Biochemist: What surface does this minibinder cover on the DUF4810 domain-containing protein from Gallibacterium anatis?

The target is MRNTKQIIIAMMGLLIVACSSNQNMYQWGGGAYASSVYTALTDESNPQEELKKLEEIVQNPEGKKIPPGLYAHMGLLYAKVGDTEKAFGFYQKEVELYPESRQFIEFISNK

The starting binder is MLEAVRRLARRLRRRRRAASEEPETDEDAFVDYVVIVTAAEMARVLDDPDASPEDRREAEQFFRIIEQALDRA

Predicted complex (target, then binder):
Amino acid sequence: MRNTKQIIIAMMGLLIVACSSNQNMYQWGGGAYASSVYTALTDESNPQEELKKLEEIVQNPEGKKIPPGLYAHMGLLYAKVGDTEKAFGFYQKEVELYPESRQFIEFISNK
Amino acid sequence: MLEAVRRLARRLRRRRRAASEEPETDEDAFVDYVVIVTAAEMARVLDDPDASPEDRREAEQFFRIIEQALDRA
């Protein structure tokens, strides 16, 4: 488990280079996404509040892309509130949008 | 900026081992994934000379915020 996770993290850093060089490419939510990750790292997450903010991002992307990781984070938050169906739905959305994440997401979610 | 992503990845791994005797959870793994993929994209933004000032500011803020969270842990 530890060896596999280290390899996954290192490989994710290398594989994300597949890109477009466009301005304003991703909708980051004006800091809402970064703030939500902060609360997860500091164990001060209010999942329902965080989901409300993140749903606003995905409903109003303003012509930008949903960033890698955002759907996965929403899936985590739904799992924390006990909505397993939505949690796996968002994990699947992450894989659909970023196919390179399939192996990581399925490994982490036991799919 | 790749060095910043590598440093962050090492801090995440060490935080997990130092902070807990309990087994690694699915939540921990998903948070690590989210941090690393986002950091990689923010680092790319910071290396992109065509990035808008707003995107650059968000990328710098992201790294500051994550480092603050890890410092509290």
């Amino acid at each position: 488990m530890r060896n596999t996770k280290q390899i996954i993290i290192a490989m994710m850093g290398l594989l994300i280079v597949a890109c477009s060089s466009n301005q304003n490419m991703y909708q980051w939510g004006g800091g809402a996404y970064a703030s939500s990750v902060y609360t997860a790292l500091t164990d001060e997450s209010n999942p329902q509040e965080e989901l409300k903010k993140l749903e606003e991002i995905v409903q109003n992307p303003e012509g930008k892309k949903i960033p890698p990781g955002l759907y996965a984070h929403m899936g985590l938050l739904y799992a924390k509130v006990g909505d397993t169906e939505k949690a796996f739905g968002f994990y699947q959305k992450e894989v659909e949008l970023y196919p390179e994440s399939r192996q990581f997401i399925e490994f982490i979610s036991n799919k | 900026m790749l060095e910043a992503v590598r440093r962050l990845a090492r801090r995440l791994r060490r935080r997990r081992r130092a902070a807990s005797e309990e087994p690694e959870t699915d939540e921990d793994a998903f948070v690590d994934y989210v941090v690393i993929v986002t950091a990689a994209e923010m680092a790319r933004v910071l290396d992109d000379p065509d990035a808008s000032p707003e995107d650059r500011r968000e990328a710098e803020q992201f790294f500051r915020i994550i480092e603050q969270a890890l410092d509290r842990a």

Structural biologist: A largely helical surface, with aromatic and aliphatic side chains among charged ones. All structures and outcomes here are computed, with no experimental test. Each design is compared with the baseline, the best binder so far, and its swaps carry forward only if it comes out ahead.

Biochemist: Take the binder's glutamate 24 to leucine, aspartate 50 to glutamine and glutamate 58 to aspartate.

Structural biologist: That is predicted to be harmless. Neither loop position, 24 or 50, steadily touches the target, and the shorter Asp58 still reaches target Trp28.

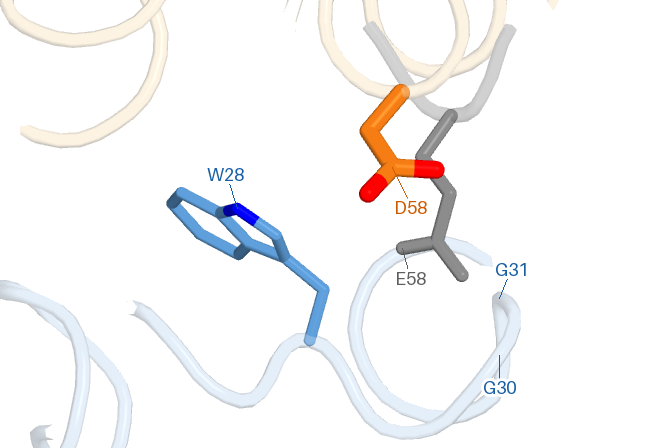
Glutamate 58 (gray) to aspartate (orange), with target Trp28, Gly30 and Gly31 (blue). In every panel, a dashed line is a polar contact in that particular model; the discussion ignores those that don't recur across predictions.

Biochemist: Valine 37 to leucine, with arginine 72 to isoleucine?

Structural biologist: This design comes out behind in the prediction. Binder Val37 rests against target Pro68, and binder Arg72 hydrogen-bonds to target Tyr38. The variant cannot be placed reliably, so the cause is unclear.

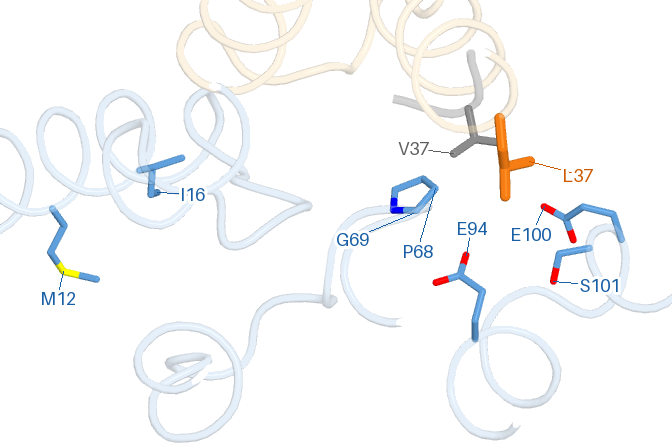
Valine 37 to leucine, with target Pro68 and Glu100.

Biochemist: Tyrosine 33 to histidine, valine 34 to isoleucine and valine 37 to alanine?

Structural biologist: Together they are predicted to diminish binding. The binder shifts, its Ala37 leaves target Pro68, and its His33 lacks tyrosine's broad packing and hydrogen bond to target Glu94. Its Ile34 keeps most neighbors, so the smaller side chains seem likelier culprits.

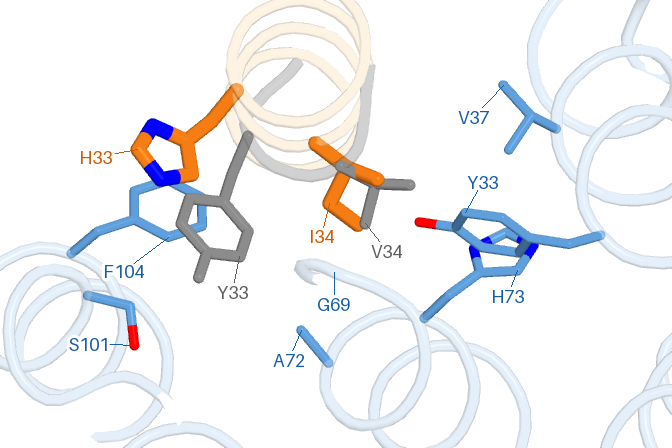
Valine 34 to isoleucine and tyrosine 33 to histidine, with target Ala72, His73 and Phe104.

Biochemist: Arginine 17 to lysine and glutamate 24 to arginine?

Structural biologist: They are computed to be neutral. Binder Arg24 gains a salt bridge to target Asp43, perhaps offset by packing lost elsewhere.

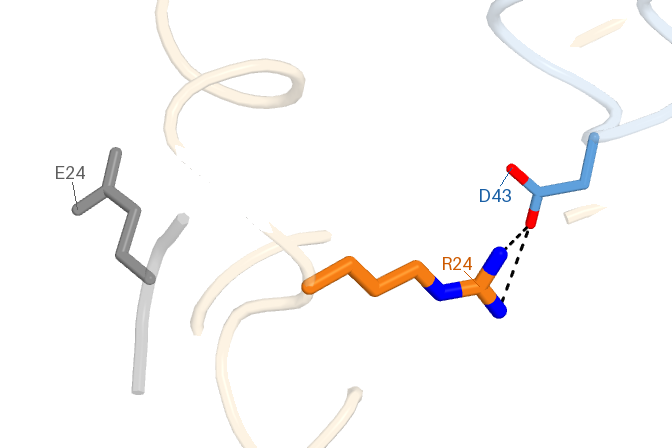
Glutamate 24 to arginine, with target Asp43.

Biochemist: What about glutamate 41 to aspartate and aspartate 55 to glycine?

Structural biologist: That pair is predicted to be harmful, and the pose becomes uncertain. Binder Glu41 lies against target Tyr26, Trp28 and Pro68, while binder Asp55 hydrogen-bonds to the target backbone at Asn24. Shortening may sacrifice those contacts.

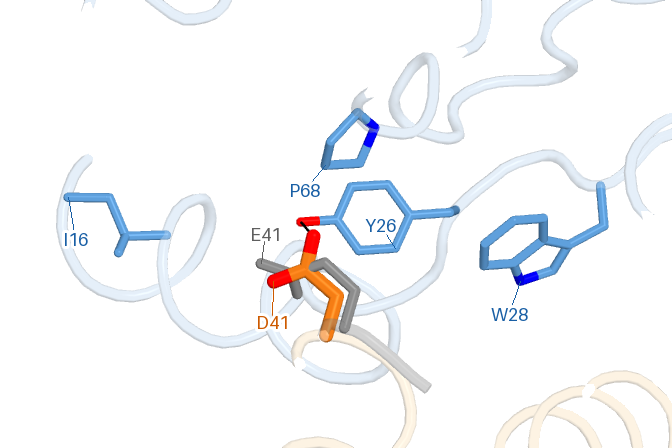
Glutamate 41 to aspartate, with target Tyr26, Trp28 and Pro68.

Biochemist: Alanine 69 to histidine and leucine 70 to isoleucine?

Structural biologist: This design is less likely to bind, by the model. Binder Ala69 nestles against target Tyr38 and Leu41. Histidine keeps only the leucine contact and the binder moves, suggesting crowding.

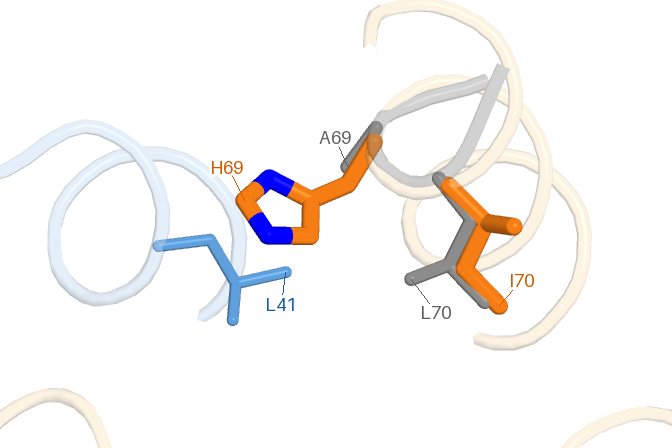
Alanine 69 to histidine and leucine 70 to isoleucine, with target Leu41.

Biochemist: Methionine 42 to glutamate, plus isoleucine 65 to alanine?

Structural biologist: They are computed to be strongly unfavorable, leaving no dependable pose. The methionine covers target Trp28 and the isoleucine target Tyr38. Adding charge beside one ring while uncovering the other plausibly spoils hydrophobic packing.

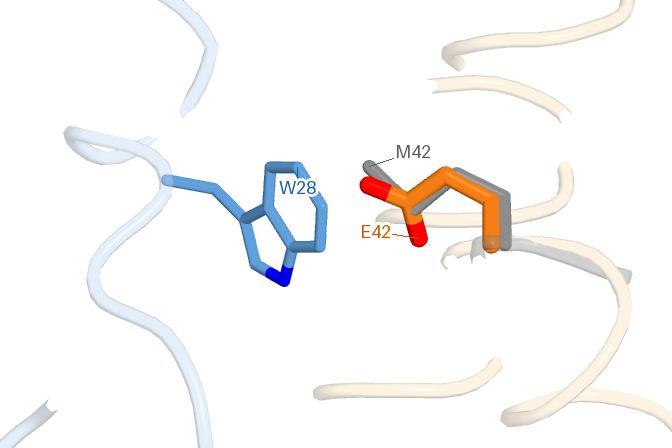
Methionine 42 to glutamate, overlaid on the baseline pose, with target Trp28.

Biochemist: Valine 37 to arginine and valine 45 to leucine?

Structural biologist: These are predicted to boost binding, and both enter the baseline. Binder Arg37 keeps its contact with target Pro68 and adds a salt bridge to target Glu100, while binder Leu45 reaches target Tyr26. Either longer side chain could explain the gain.

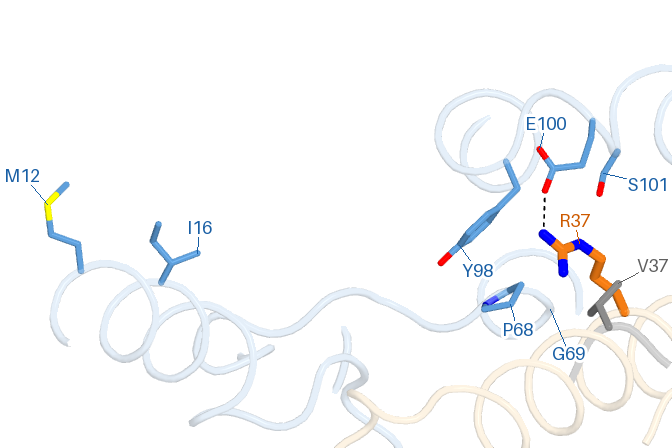
Valine 37 to arginine, with target Pro68 and Glu100.

Biochemist: Valine 34 to phenylalanine and alanine 69 to valine?

Structural biologist: The prediction puts this behind the new baseline. Binder Val69 keeps alanine's partners, but binder Phe34 loses target Tyr33, Ala72 and His73 as the pose changes. The ring may be too bulky there.

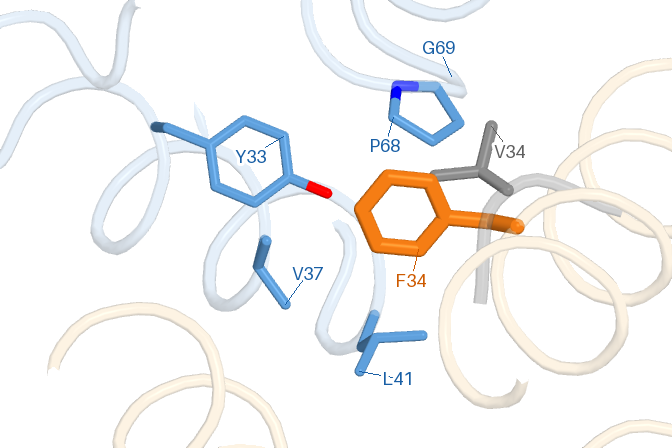
Valine 34 to phenylalanine, with target Tyr33, Val37 and Gly69.

Biochemist: Aspartate 55 to phenylalanine, with alanine 69 to threonine?

Structural biologist: That is computed to be unfavorable. Binder Phe55 touches target Trp28 but cannot reproduce aspartate's hydrogen bonds to that ring and the target's Met25 backbone. The binder also repositions, its Thr69 losing target Tyr38.

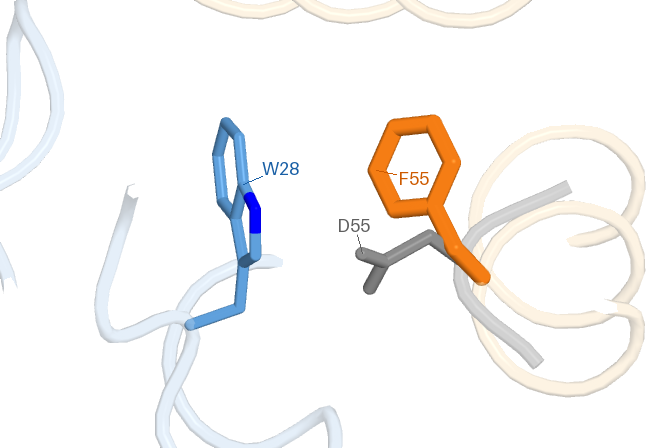
Aspartate 55 to phenylalanine, with target Trp28.

Biochemist: Glutamate 27 to lysine and alanine 69 to glutamine?

Structural biologist: These swaps are predicted to diminish binding. The charge reversal replaces a salt bridge to target Lys80 with possible repulsion, and binder Gln69 loses target Leu41. Either could be responsible.

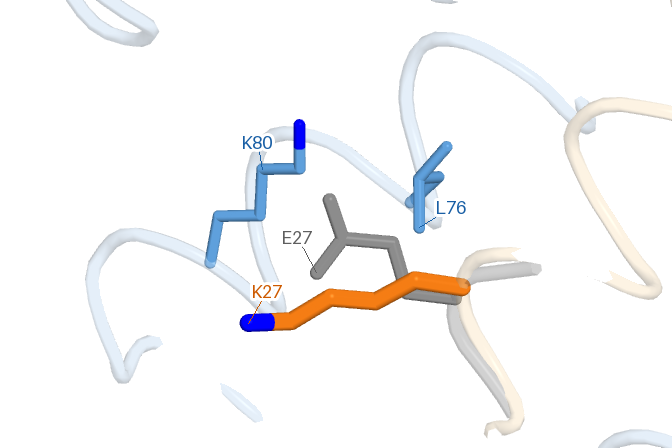
Glutamate 27 to lysine, with target Leu76 and Lys80.

Biochemist: Leucine 45 to isoleucine and glutamate 54 to proline?

Structural biologist: The design comes out about level in the prediction. Binder Ile45 still meets target Tyr26, and position 54 makes no lasting contact either way.

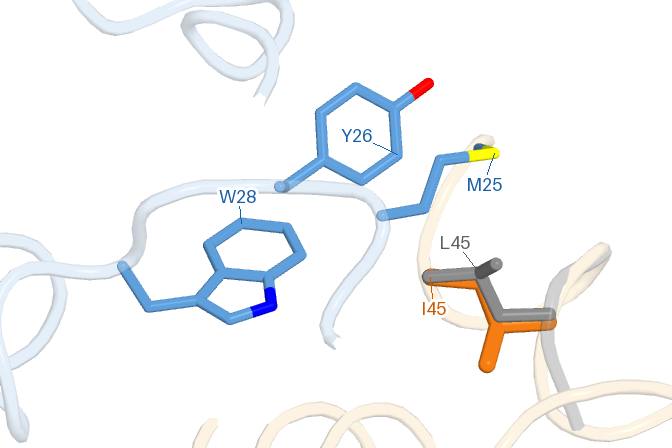
Leucine 45 to isoleucine, with target Met25, Tyr26 and Trp28.

Biochemist: How about arginine 15 to alanine and phenylalanine 30 to leucine?

Structural biologist: Together they are predicted to be harmless. Binder Ala15 gives up a hydrogen bond to the target's Leu41 backbone, but binder Leu30 still fits against target Leu76, Tyr91 and Ile108, apparently well enough.

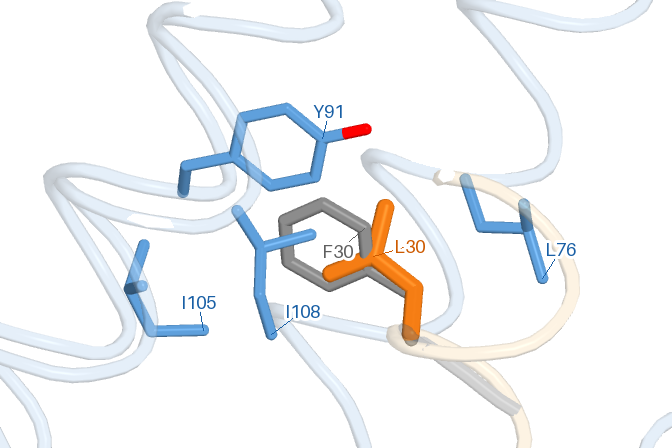
Phenylalanine 30 to leucine, with target Leu76, Tyr91 and Ile108.

Biochemist: Tyrosine 33 to asparagine and arginine 37 to lysine?

Structural biologist: By the model, binding is less likely. In an altered pose, binder Asn33 touches only target Phe104, losing hydrogen bonds to target Glu94 and Ser101. Binder Lys37 trades the salt bridge with target Glu100 for a backbone hydrogen bond.

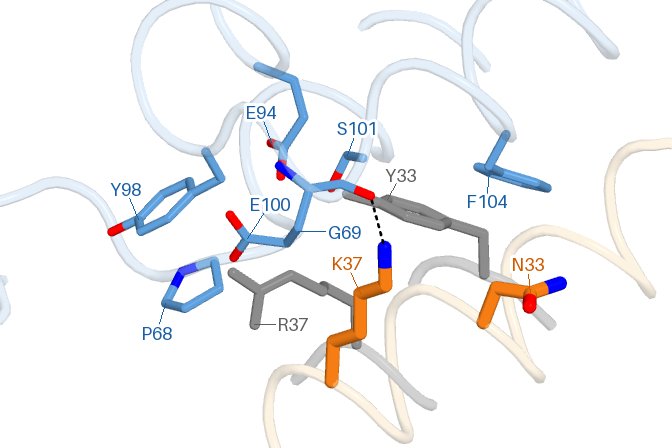
Tyrosine 33 to asparagine and arginine 37 to lysine, with target Glu94, Glu100 and Phe104.

Biochemist: Leucine 45 to tyrosine, aspartate 55 to lysine and isoleucine 66 to leucine?

Structural biologist: This comes out far behind in the prediction. Lysine cannot accept hydrogen bonds as aspartate does, and the other swaps may disturb packing against target Tyr26, Val37 and Leu41. Without a trustworthy pose, that remains inference.

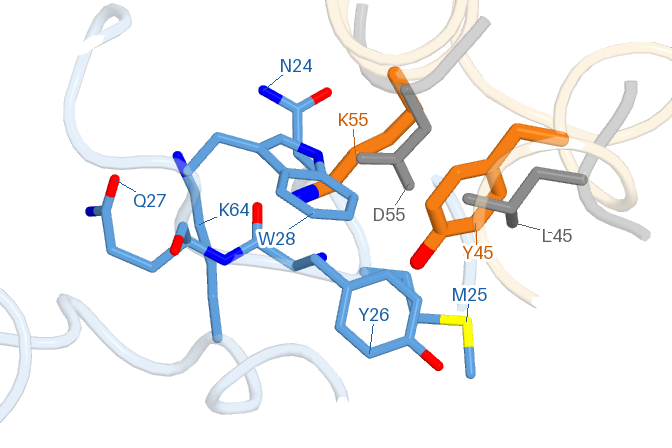
Aspartate 55 to lysine and leucine 45 to tyrosine, overlaid on the baseline pose, with target Met25, Tyr26 and Trp28.

Biochemist: Valine 31 to leucine and glutamine 61 to phenylalanine?

Structural biologist: The pair is predicted to be helpful and joins the baseline. Binder Leu31 spans target Ala40, Leu41 and Leu76, where valine reaches only Leu41, and binder Phe61 newly meets target Ala34. Both probably bury more nonpolar surface.

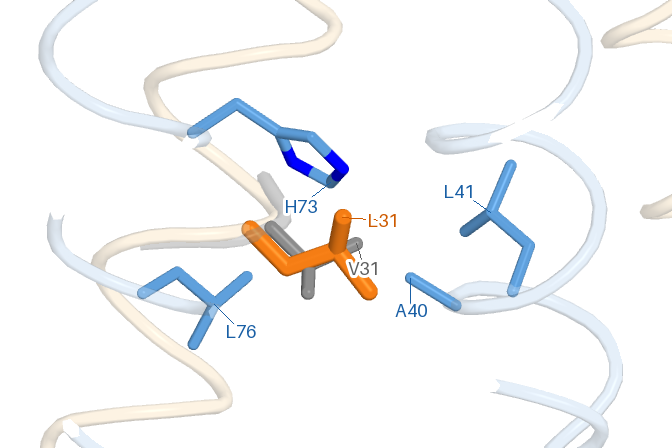
Valine 31 to leucine, with target Ala40, Leu41 and Leu76.

Biochemist: Alanine 29 to leucine, valine 34 to isoleucine and alanine 51 to serine?

Structural biologist: This design comes out ahead in the prediction, becoming the baseline. Binder Leu29 extends to target Lys111, while binder Ile34 exchanges target Tyr33 for target Val37 and Leu76. The serine has no steady partner, so fuller packing is the likelier explanation.

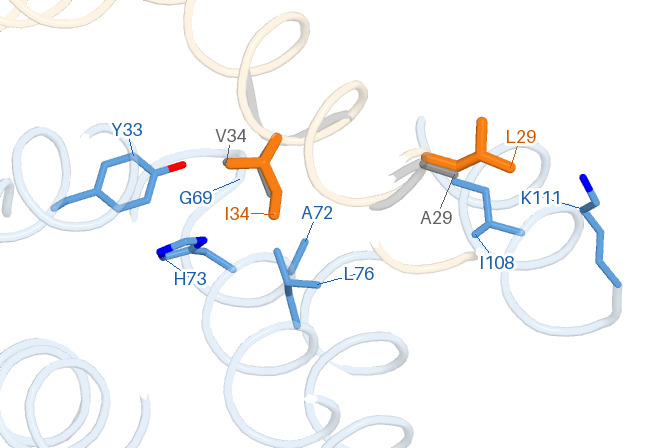
Valine 34 to isoleucine and alanine 29 to leucine, with target Leu76, Ile108 and Lys111.

Biochemist: Arginine 37 to alanine, arginine 44 to lysine and aspartate 55 to glutamate?

Structural biologist: They are predicted to be harmful. The salt bridge to target Glu100 disappears, and binder Glu55 loses aspartate's hydrogen bonds despite its matching charge. Binder Lys44 touches target Cys19, apparently without compensating.

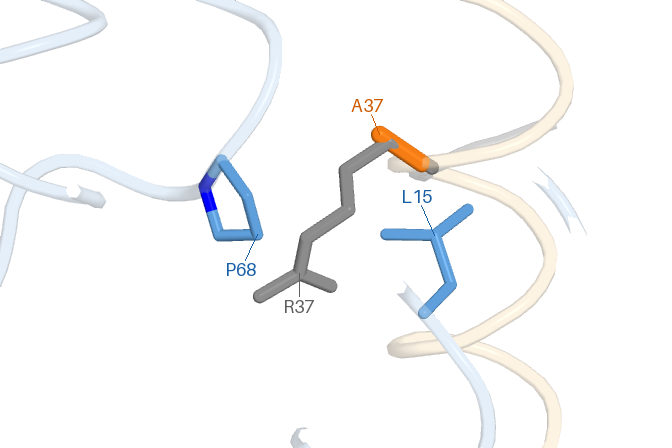
Arginine 37 to alanine, with target Leu15 and Pro68.

Biochemist: Glutamate 27 to alanine, methionine 42 to alanine and phenylalanine 63 to leucine?

Structural biologist: Predicted binding hardly changes. The salt bridge to target Lys80 goes, as does methionine's contact with target Trp28. Binder Thr38 now touches that ring, perhaps compensating.

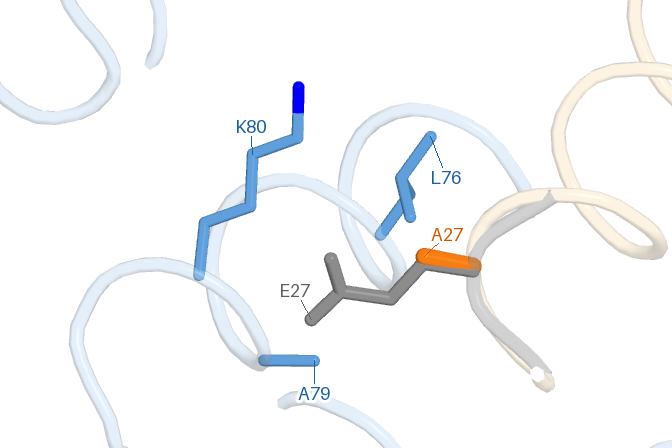
Glutamate 27 to alanine, with target Leu76, Ala79 and Lys80.

Biochemist: Which design is best overall?

Structural biologist: The binder carrying Leu29, Leu31, Ile34, Arg37, Leu45, Ser51 and Phe61. It comes out far ahead of the start in the prediction, with a confidently modelled interface.

Its sequence is MLEAVRRLARRLRRRRRAASEEPETDEDLFLDYIVIRTAAEMARLLDDPDSSPEDRREAEFFFRIIEQALDRA

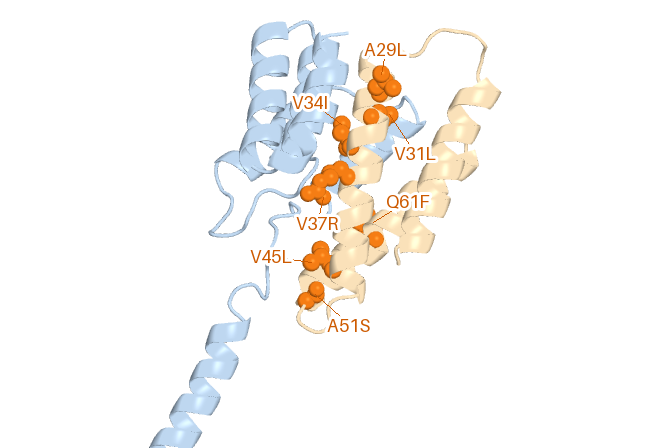
The whole complex, target pale blue and binder pale orange, with changed side chains as orange spheres.

Biochemist: So what does this target want?

Structural biologist: The predictions favor hydrophobic packing from the binder's second and third helices: leucine at 29 and 31, isoleucine at 34, either at 45, phenylalanine or leucine at 30, phenylalanine at 61 and isoleucine at 65 and 66. They also favor well-placed polar groups on the binder: Tyr33 facing target Glu94 and Ser101, Arg37 facing target Glu100, Glu41 facing target Tyr26, and Asp55 facing target Trp28 and the nearby backbone.

They disfavor shrinking binder positions 33 or 41, an aromatic ring at 34, replacing Asp55 or enlarging Ala69. Positions 27 and 42 tolerate alanine, whereas designs with lysine at 27 or glutamate at 42 fall behind. Since the swaps come in groups, each individual preference remains an inference.